User: The target is the putative regulatory protein MalR, from Bacteroidota.

Target sequence: MNPRKENSTNHINELYWKDRCGIAFTLATIGGRWKINILSYLLNEGKLRYSELRKRLVGISERMLIAKLKELEHDKLINRIVYQQVPPKVEYELTELGRSLEEILNLMDRWGEDNLPESML

Starting minibinder sequence: GASPETQYRYLAYRFLSAALENATFIAEMQMRRAGDGEEGRRRRRELQDLIDDLEELEDEVEDIIDELMDLQ

Expert: Every structure and outcome here is a computational prediction, and none comes from an assay.

User: What do the binder edits Phe15Leu and Asp59Tyr do in the first round?

Expert: Together they are superior by the score. The starting binder cannot be placed reliably on the target, but this variant can. Leu15, in the binder's first helix, rests against target Leu27 and Ala28, a nonpolar patch suited to leucine. Tyr59, in the second helix, hydrogen-bonds to target Ser61 and lies against Arg63 and Met64. Both edits carry forward, though neither can be credited alone.

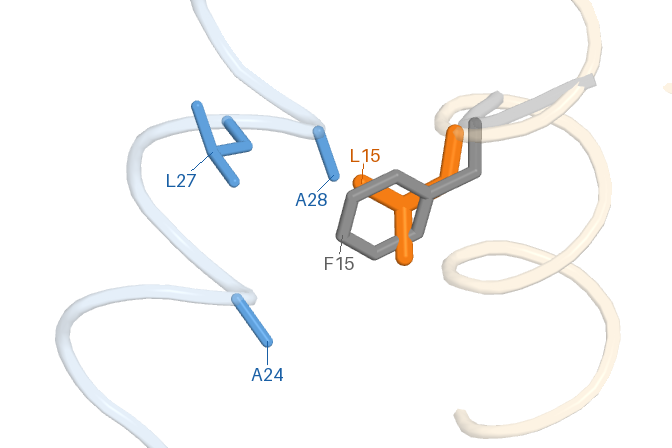
Phe15Leu beside target Ala24, Leu27 and Ala28, with the old side chain gray, the new one orange and target residues blue. The close-ups each come from a single predicted structure, whose polar contacts are dashed; the text follows the consensus of the predictions, so the two can differ.

User: What about Leu11Trp, in the first helix?

Expert: The score is essentially unchanged. Leucine touches target Ala28, and tryptophan reaches target Phe25 as well. Binder Arg14 also gains a salt bridge to target Glu71, and binder Leu15 meets target Ala24. The added contact brings no predicted advantage, so Leu11 stays.

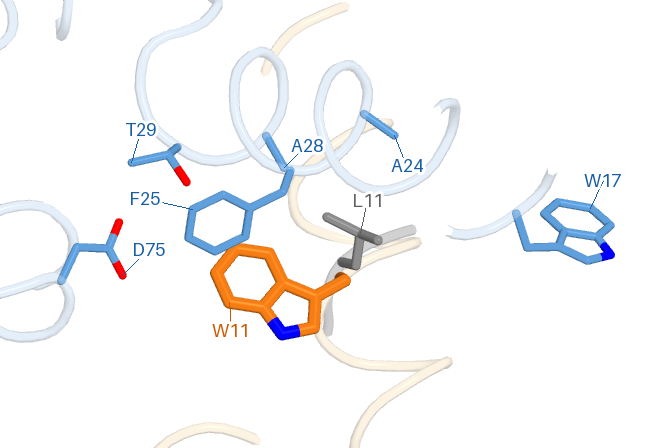
Leu11Trp with target Ala24, Phe25, Ala28 and nearby residues.

User: How does Glu21Phe fare, farther along that helix?

Expert: The design is far less likely to bind, by the model. Glu21 lies against target Arg33 and Trp34, hydrogen-bonds to their backbone and forms a salt bridge with target Lys68. Phenylalanine can supply neither kind of polar bond, which may be why the binder no longer has a dependable placement. Glu21 is retained.

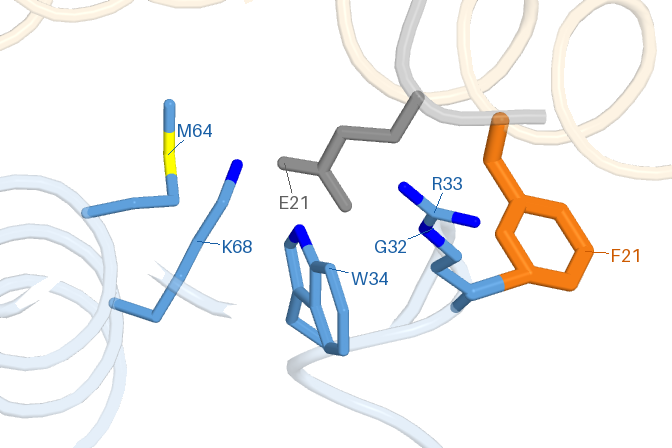
Glu21Phe near target Arg33, Trp34 and Lys68.

User: And Tyr8His together with Asp70Asn?

Expert: The pair scores about level with the best design so far and is not kept. Neither residue at binder position 8, in the first helix, touches the target consistently. In the second helix, neutral Asn70 gives up the aspartate's salt bridge to target Lys70. Binder Glu21 and Asn22 also lose hydrogen bonds to the backbone of target Trp34 and Arg33, respectively. These particular links appear dispensable.

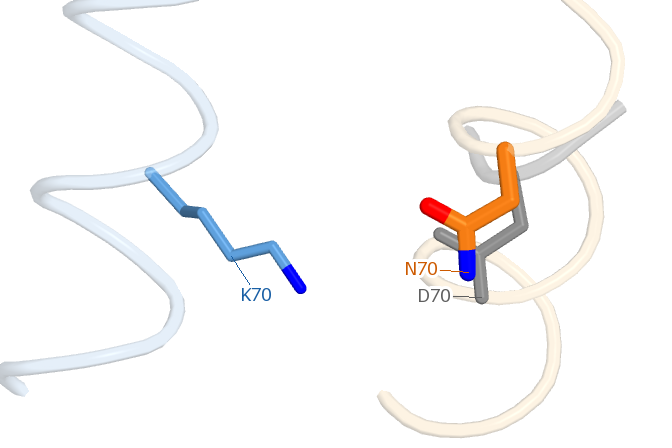
Binder edit Asp70Asn beside target Lys70.

User: What happens with Ala18Asn?

Expert: It makes binding more likely, by the model, and carries forward. Alanine at this first-helix position touches only target Gly31. Asparagine lies against both Gly31 and Gly32 and hydrogen-bonds to the backbone of target Leu27 and Ala28. Glycines leave the main chain accessible, which probably suits a compact amide. Binder Glu58 also gains contact with target Met64 and a salt bridge to target Lys68.

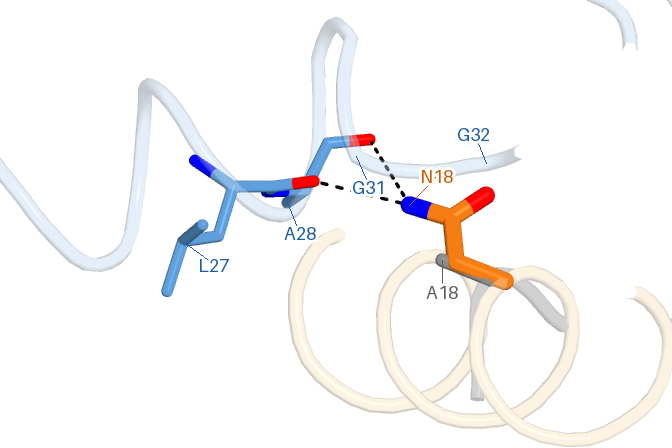
Ala18Asn with target Leu27, Ala28, Gly31 and Gly32.

User: What does Asn18Tyr do at the same position?

Expert: It is far inferior by the score, so Asn18 remains. The asparagine's hydrogen bonds to the target backbone give way to a complex too uncertain to describe. Since alanine and asparagine both fit beside target Gly31, the likely problem is the bulk of the ring.

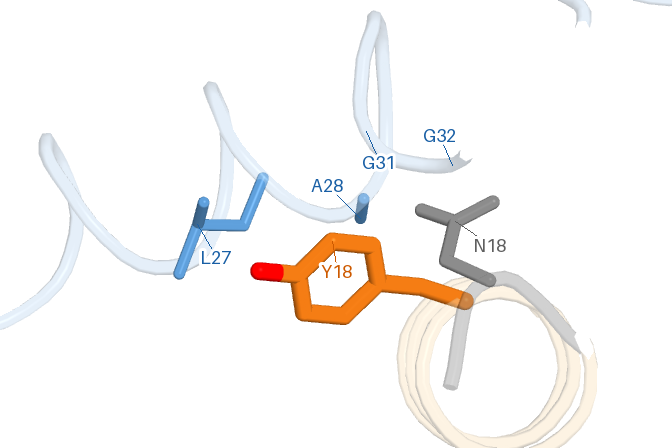
Asn18Tyr with target Leu27, Ala28, Gly31 and Gly32.

User: How about Glu28Asp, later in the first helix?

Expert: By the model, binding becomes much less likely, and the edit is dropped. Binder Glu28 forms a salt bridge with target Arg33, whereas the aspartate variant finds no convincing position on the target. Aspartate keeps the charge but is one carbon shorter, suggesting that reach matters here.

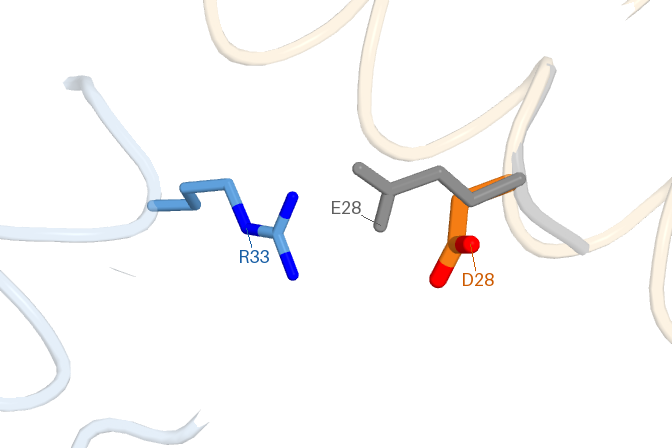
Glu28Asp beside target Arg33.

User: What comes of Thr24Val?

Expert: The design is about as likely to bind as before, by the model. Both of these similarly shaped side chains only graze target Arg33 from the first helix, so the threonine hydroxyl seems to contribute little in this design. Thr24 stays.

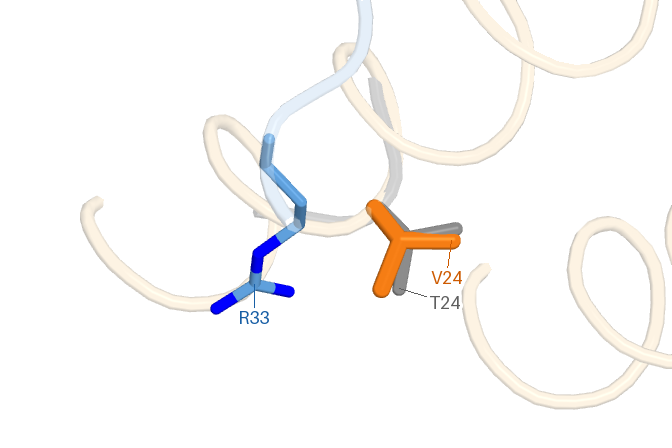
Thr24Val beside target Arg33.

User: And Ser17Glu, also in the first helix?

Expert: This variant is greatly inferior by the score and is set aside. Serine hydrogen-bonds to target Lys68. Glutamate makes a salt bridge there instead, but brings its negative charge close to target Glu71. Meanwhile binder Glu58 and Glu62 lose their own bridges to that lysine, and binder Glu21 loses contact with target Gly32. The new acid probably competes for an occupied partner while adding repulsion.

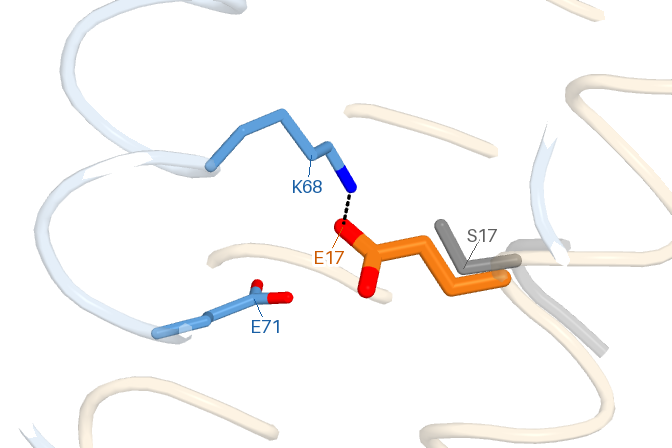
Ser17Glu with target Lys68 and Glu71.

User: In the second helix, what does Asp66Tyr do?

Expert: It leaves the design less likely to bind, by the model. Aspartate forms a salt bridge with target Lys70, while tyrosine leans on target Ala67 and hydrogen-bonds to its backbone. Those contacts apparently do not make up for the lost charge pair, and Asp66 is kept.

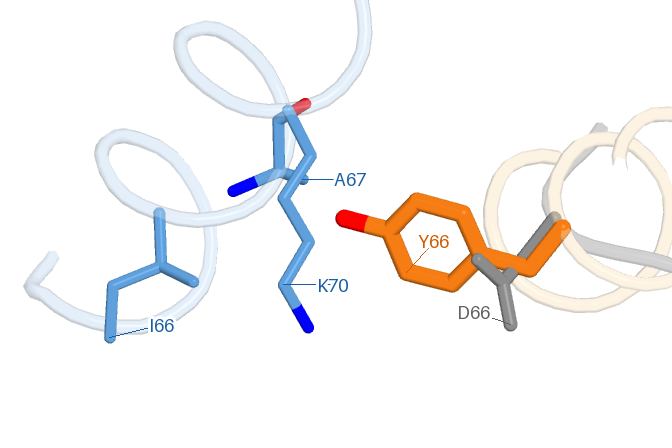
Asp66Tyr near target Ile66, Ala67 and Lys70.

User: Back at binder position 28, what about Glu28Trp?

Expert: By the score it is far inferior, and Glu28 stays. Tryptophan cannot replace the salt bridge to target Arg33, and no reliable bound arrangement emerges. Taken with the aspartate result, this suggests that the position needs both negative charge and sufficient length.

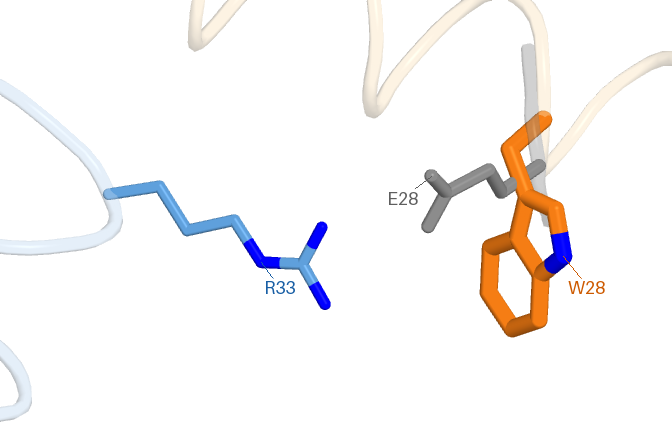
Glu28Trp beside target Arg33.

User: How does Met69Ile turn out?

Expert: It is inferior by the score and is not adopted. Near the end of the second helix, both side chains touch target Lys70, Glu71 and His74, and the variant even gains a salt bridge from binder Asp70 to target Lys70. The contacts do not explain the decline.

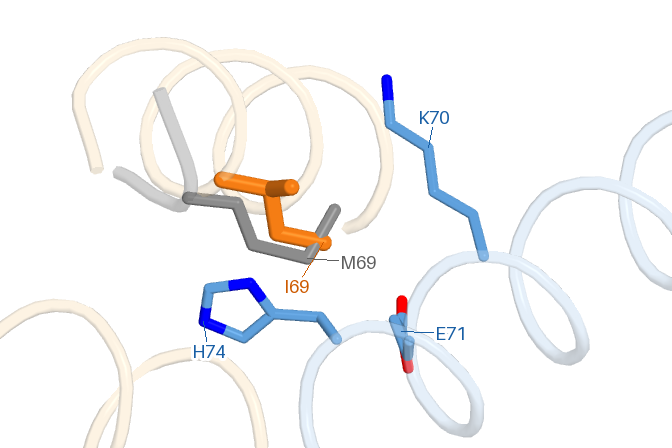
Met69Ile with target Lys70, Glu71 and His74.

User: What is the result of Glu21Tyr?

Expert: Binding is far less likely, by the model, so the edit is discarded. In the best design so far, Glu21 nestles against target Gly32, Arg33 and Trp34 and pairs with Lys68. With tyrosine, the binder's placement becomes uncertain. As with phenylalanine, a large neutral ring seems a poor substitute for the acid, even with a hydroxyl added.

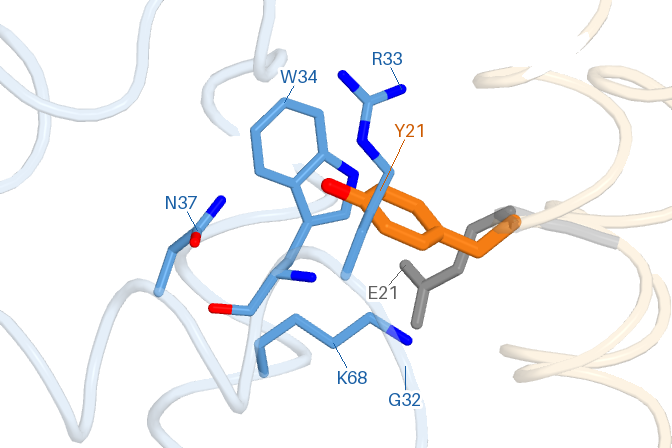
Glu21Tyr laid onto the earlier design's pose, near target Gly32, Arg33, Trp34 and Lys68.

User: And Glu21Asp?

Expert: This one is superior by the score and carries forward. Aspartate keeps the salt bridge to target Lys68 and the contact with Trp34. It no longer rests against target Gly32 and Arg33, but makes a backbone hydrogen bond with that arginine. Binder Thr24 now hydrogen-bonds to target Arg33 too, and binder Glu62 meets target Ala67. The shorter acid may let its neighbors settle more favorably, although the same shortening is costly at binder position 28.

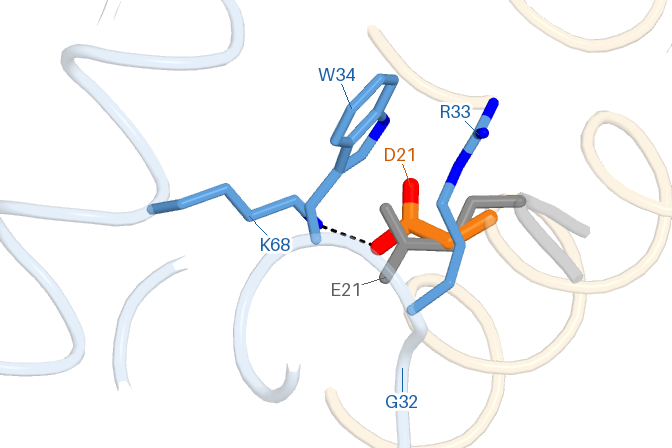
Glu21Asp with target Gly32, Arg33, Trp34 and Lys68.

User: What does Asp66Glu change?

Expert: The score holds about steady, so Asp66 remains. Either acid bridges to target Lys70, and a new contact between binder Tyr10 and target His74 brings no evident benefit. Alongside the tyrosine result, this suggests that charge matters more than length at binder position 66.

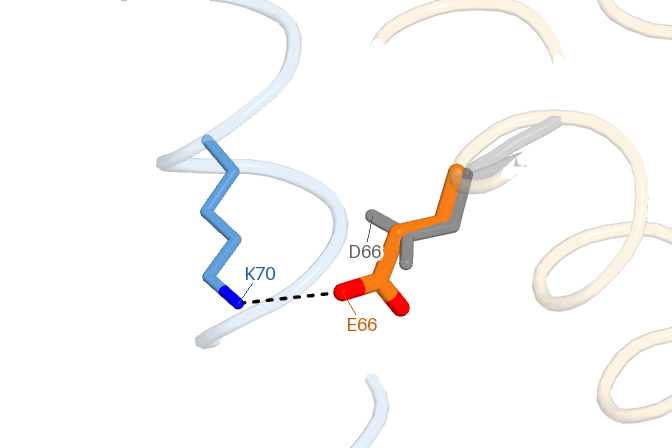
Asp66Glu beside target Lys70.

User: How does Glu62Phe fare, a turn away on the second helix?

Expert: The design is less likely to bind, by the model. Glu62 touches target Ala67 and bridges to Lys68, though it sits near the like charge of target Glu71. Phenylalanine lies against target Met64, Ala67 and Lys68 but forfeits the bridge. Binder Asp21 and Thr24 lose their hydrogen bonds with target Arg33, and binder Tyr59 parts from target Met64. These losses seem to outweigh the ring's contacts and the new ones from binder Tyr10 to target His74 and binder Asp21 to target Arg33. Glu62 stays.

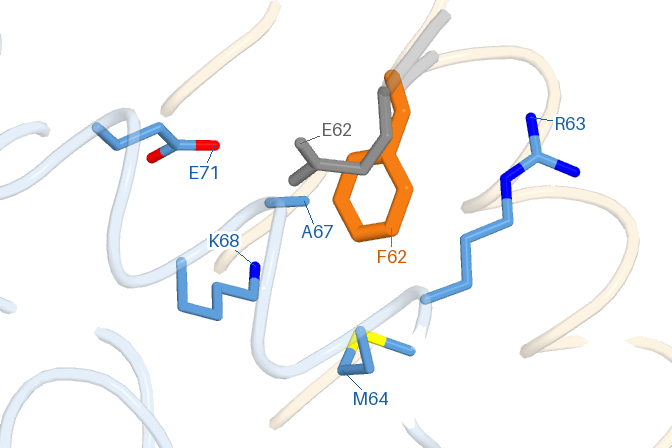
Glu62Phe near target Met64, Ala67, Lys68 and Glu71.

User: What happens with Arg14Asn, in the first helix?

Expert: It is far superior by the score and is kept. Arginine hydrogen-bonds to the backbone of target Ala28 and bridges to target Glu71 and Asp75, but sits near the positive charge of target Lys35. Asparagine gives up those bonds, still touches Ala28 and hydrogen-bonds to that lysine. Binder Tyr10 also gains contact with target His74 and Asp75, including a hydrogen bond to the latter. Replacing repulsion with a hydrogen bond, and perhaps making room for the tyrosine, appears to be worth more than the salt bridges.

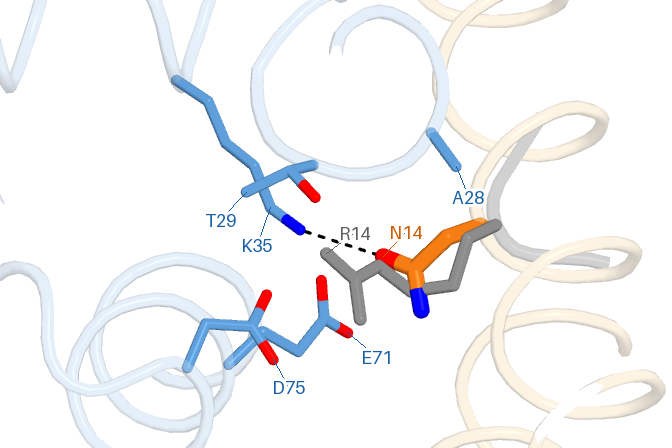
Arg14Asn with target Ala28, Lys35, Glu71 and Asp75.

User: What about Asp21Tyr combined with Tyr59Trp?

Expert: The pair makes binding much less likely, by the model, and neither edit is kept. Tyr21 touches target Trp34, Met64 and Lys68, but lacks the aspartate's bridge to Lys68 and its backbone hydrogen bond with target Arg33. Trp59 stays against target Arg63 and Met64 without the hydrogen bond to Ser61. Binder Thr24 also loses its bond to target Arg33, and binder Glu58 its links to target Met64 and Lys68. The earlier aromatic edits make position 21 a suspect, but this round cannot separate the two effects.

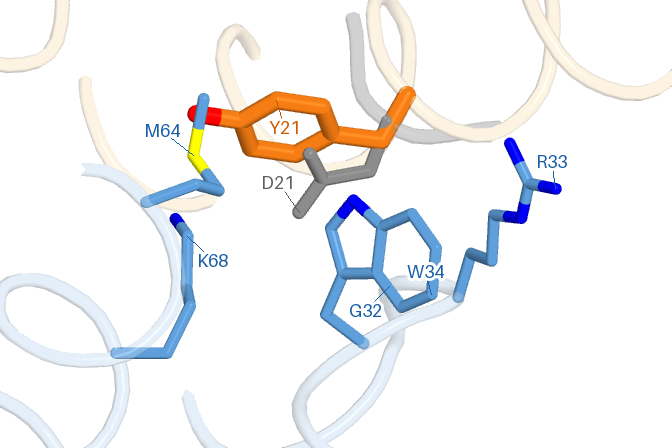
Asp21Tyr near target Arg33, Trp34, Met64 and Lys68.

User: Which design is best overall?

Expert: The one carrying Arg14Asn, Phe15Leu, Ala18Asn, Glu21Asp and Asp59Tyr. It is far superior to the start by the score, and its interface is predicted with confidence.

Its sequence: GASPETQYRYLAYNLLSNALDNATFIAEMQMRRAGDGEEGRRRRRELQDLIDDLEELEYEVEDIIDELMDLQ

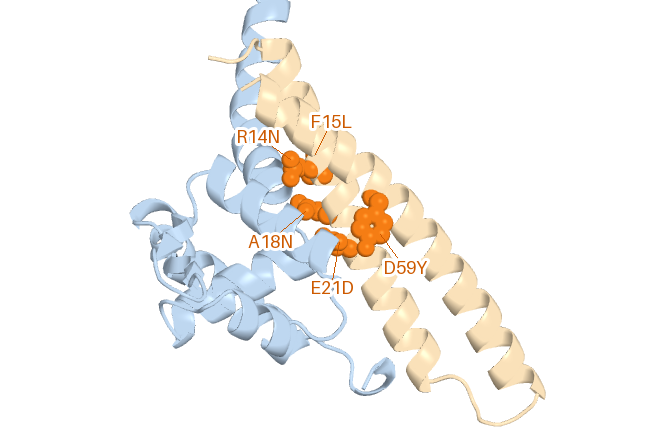
The whole final complex, with the target pale blue, the binder pale orange and side chains that differ from the start as orange spheres.

User: What does this target want from a binder?

Expert: Along the binder's first helix, the predictions favor compact polar side chains: Asn14 for target Lys35, Asn18 for the backbone of target Leu27 and Ala28, and Ser17 and Asp21 for target Lys68. Position 28 favors the longer acid, glutamate, to reach target Arg33. Binder Leu11 and Leu15 cover the nonpolar patch around target Ala28, while binder Tyr10 meets target His74 and Asp75.

On the second helix, the favored design sets Tyr59 against target Ser61, Arg63 and Met64, with acids at 58 and 62 for target Lys68 and either acid at 66 for target Lys70. Methionine is preferred to isoleucine at 69.

The predictions disfavor aromatic rings at binder positions 18, 21, 28, 62 and 66, arginine at 14 and glutamate at 17. Extra contact alone does not reliably improve predicted binding, and the worth of a salt bridge seems to depend on the charges around it.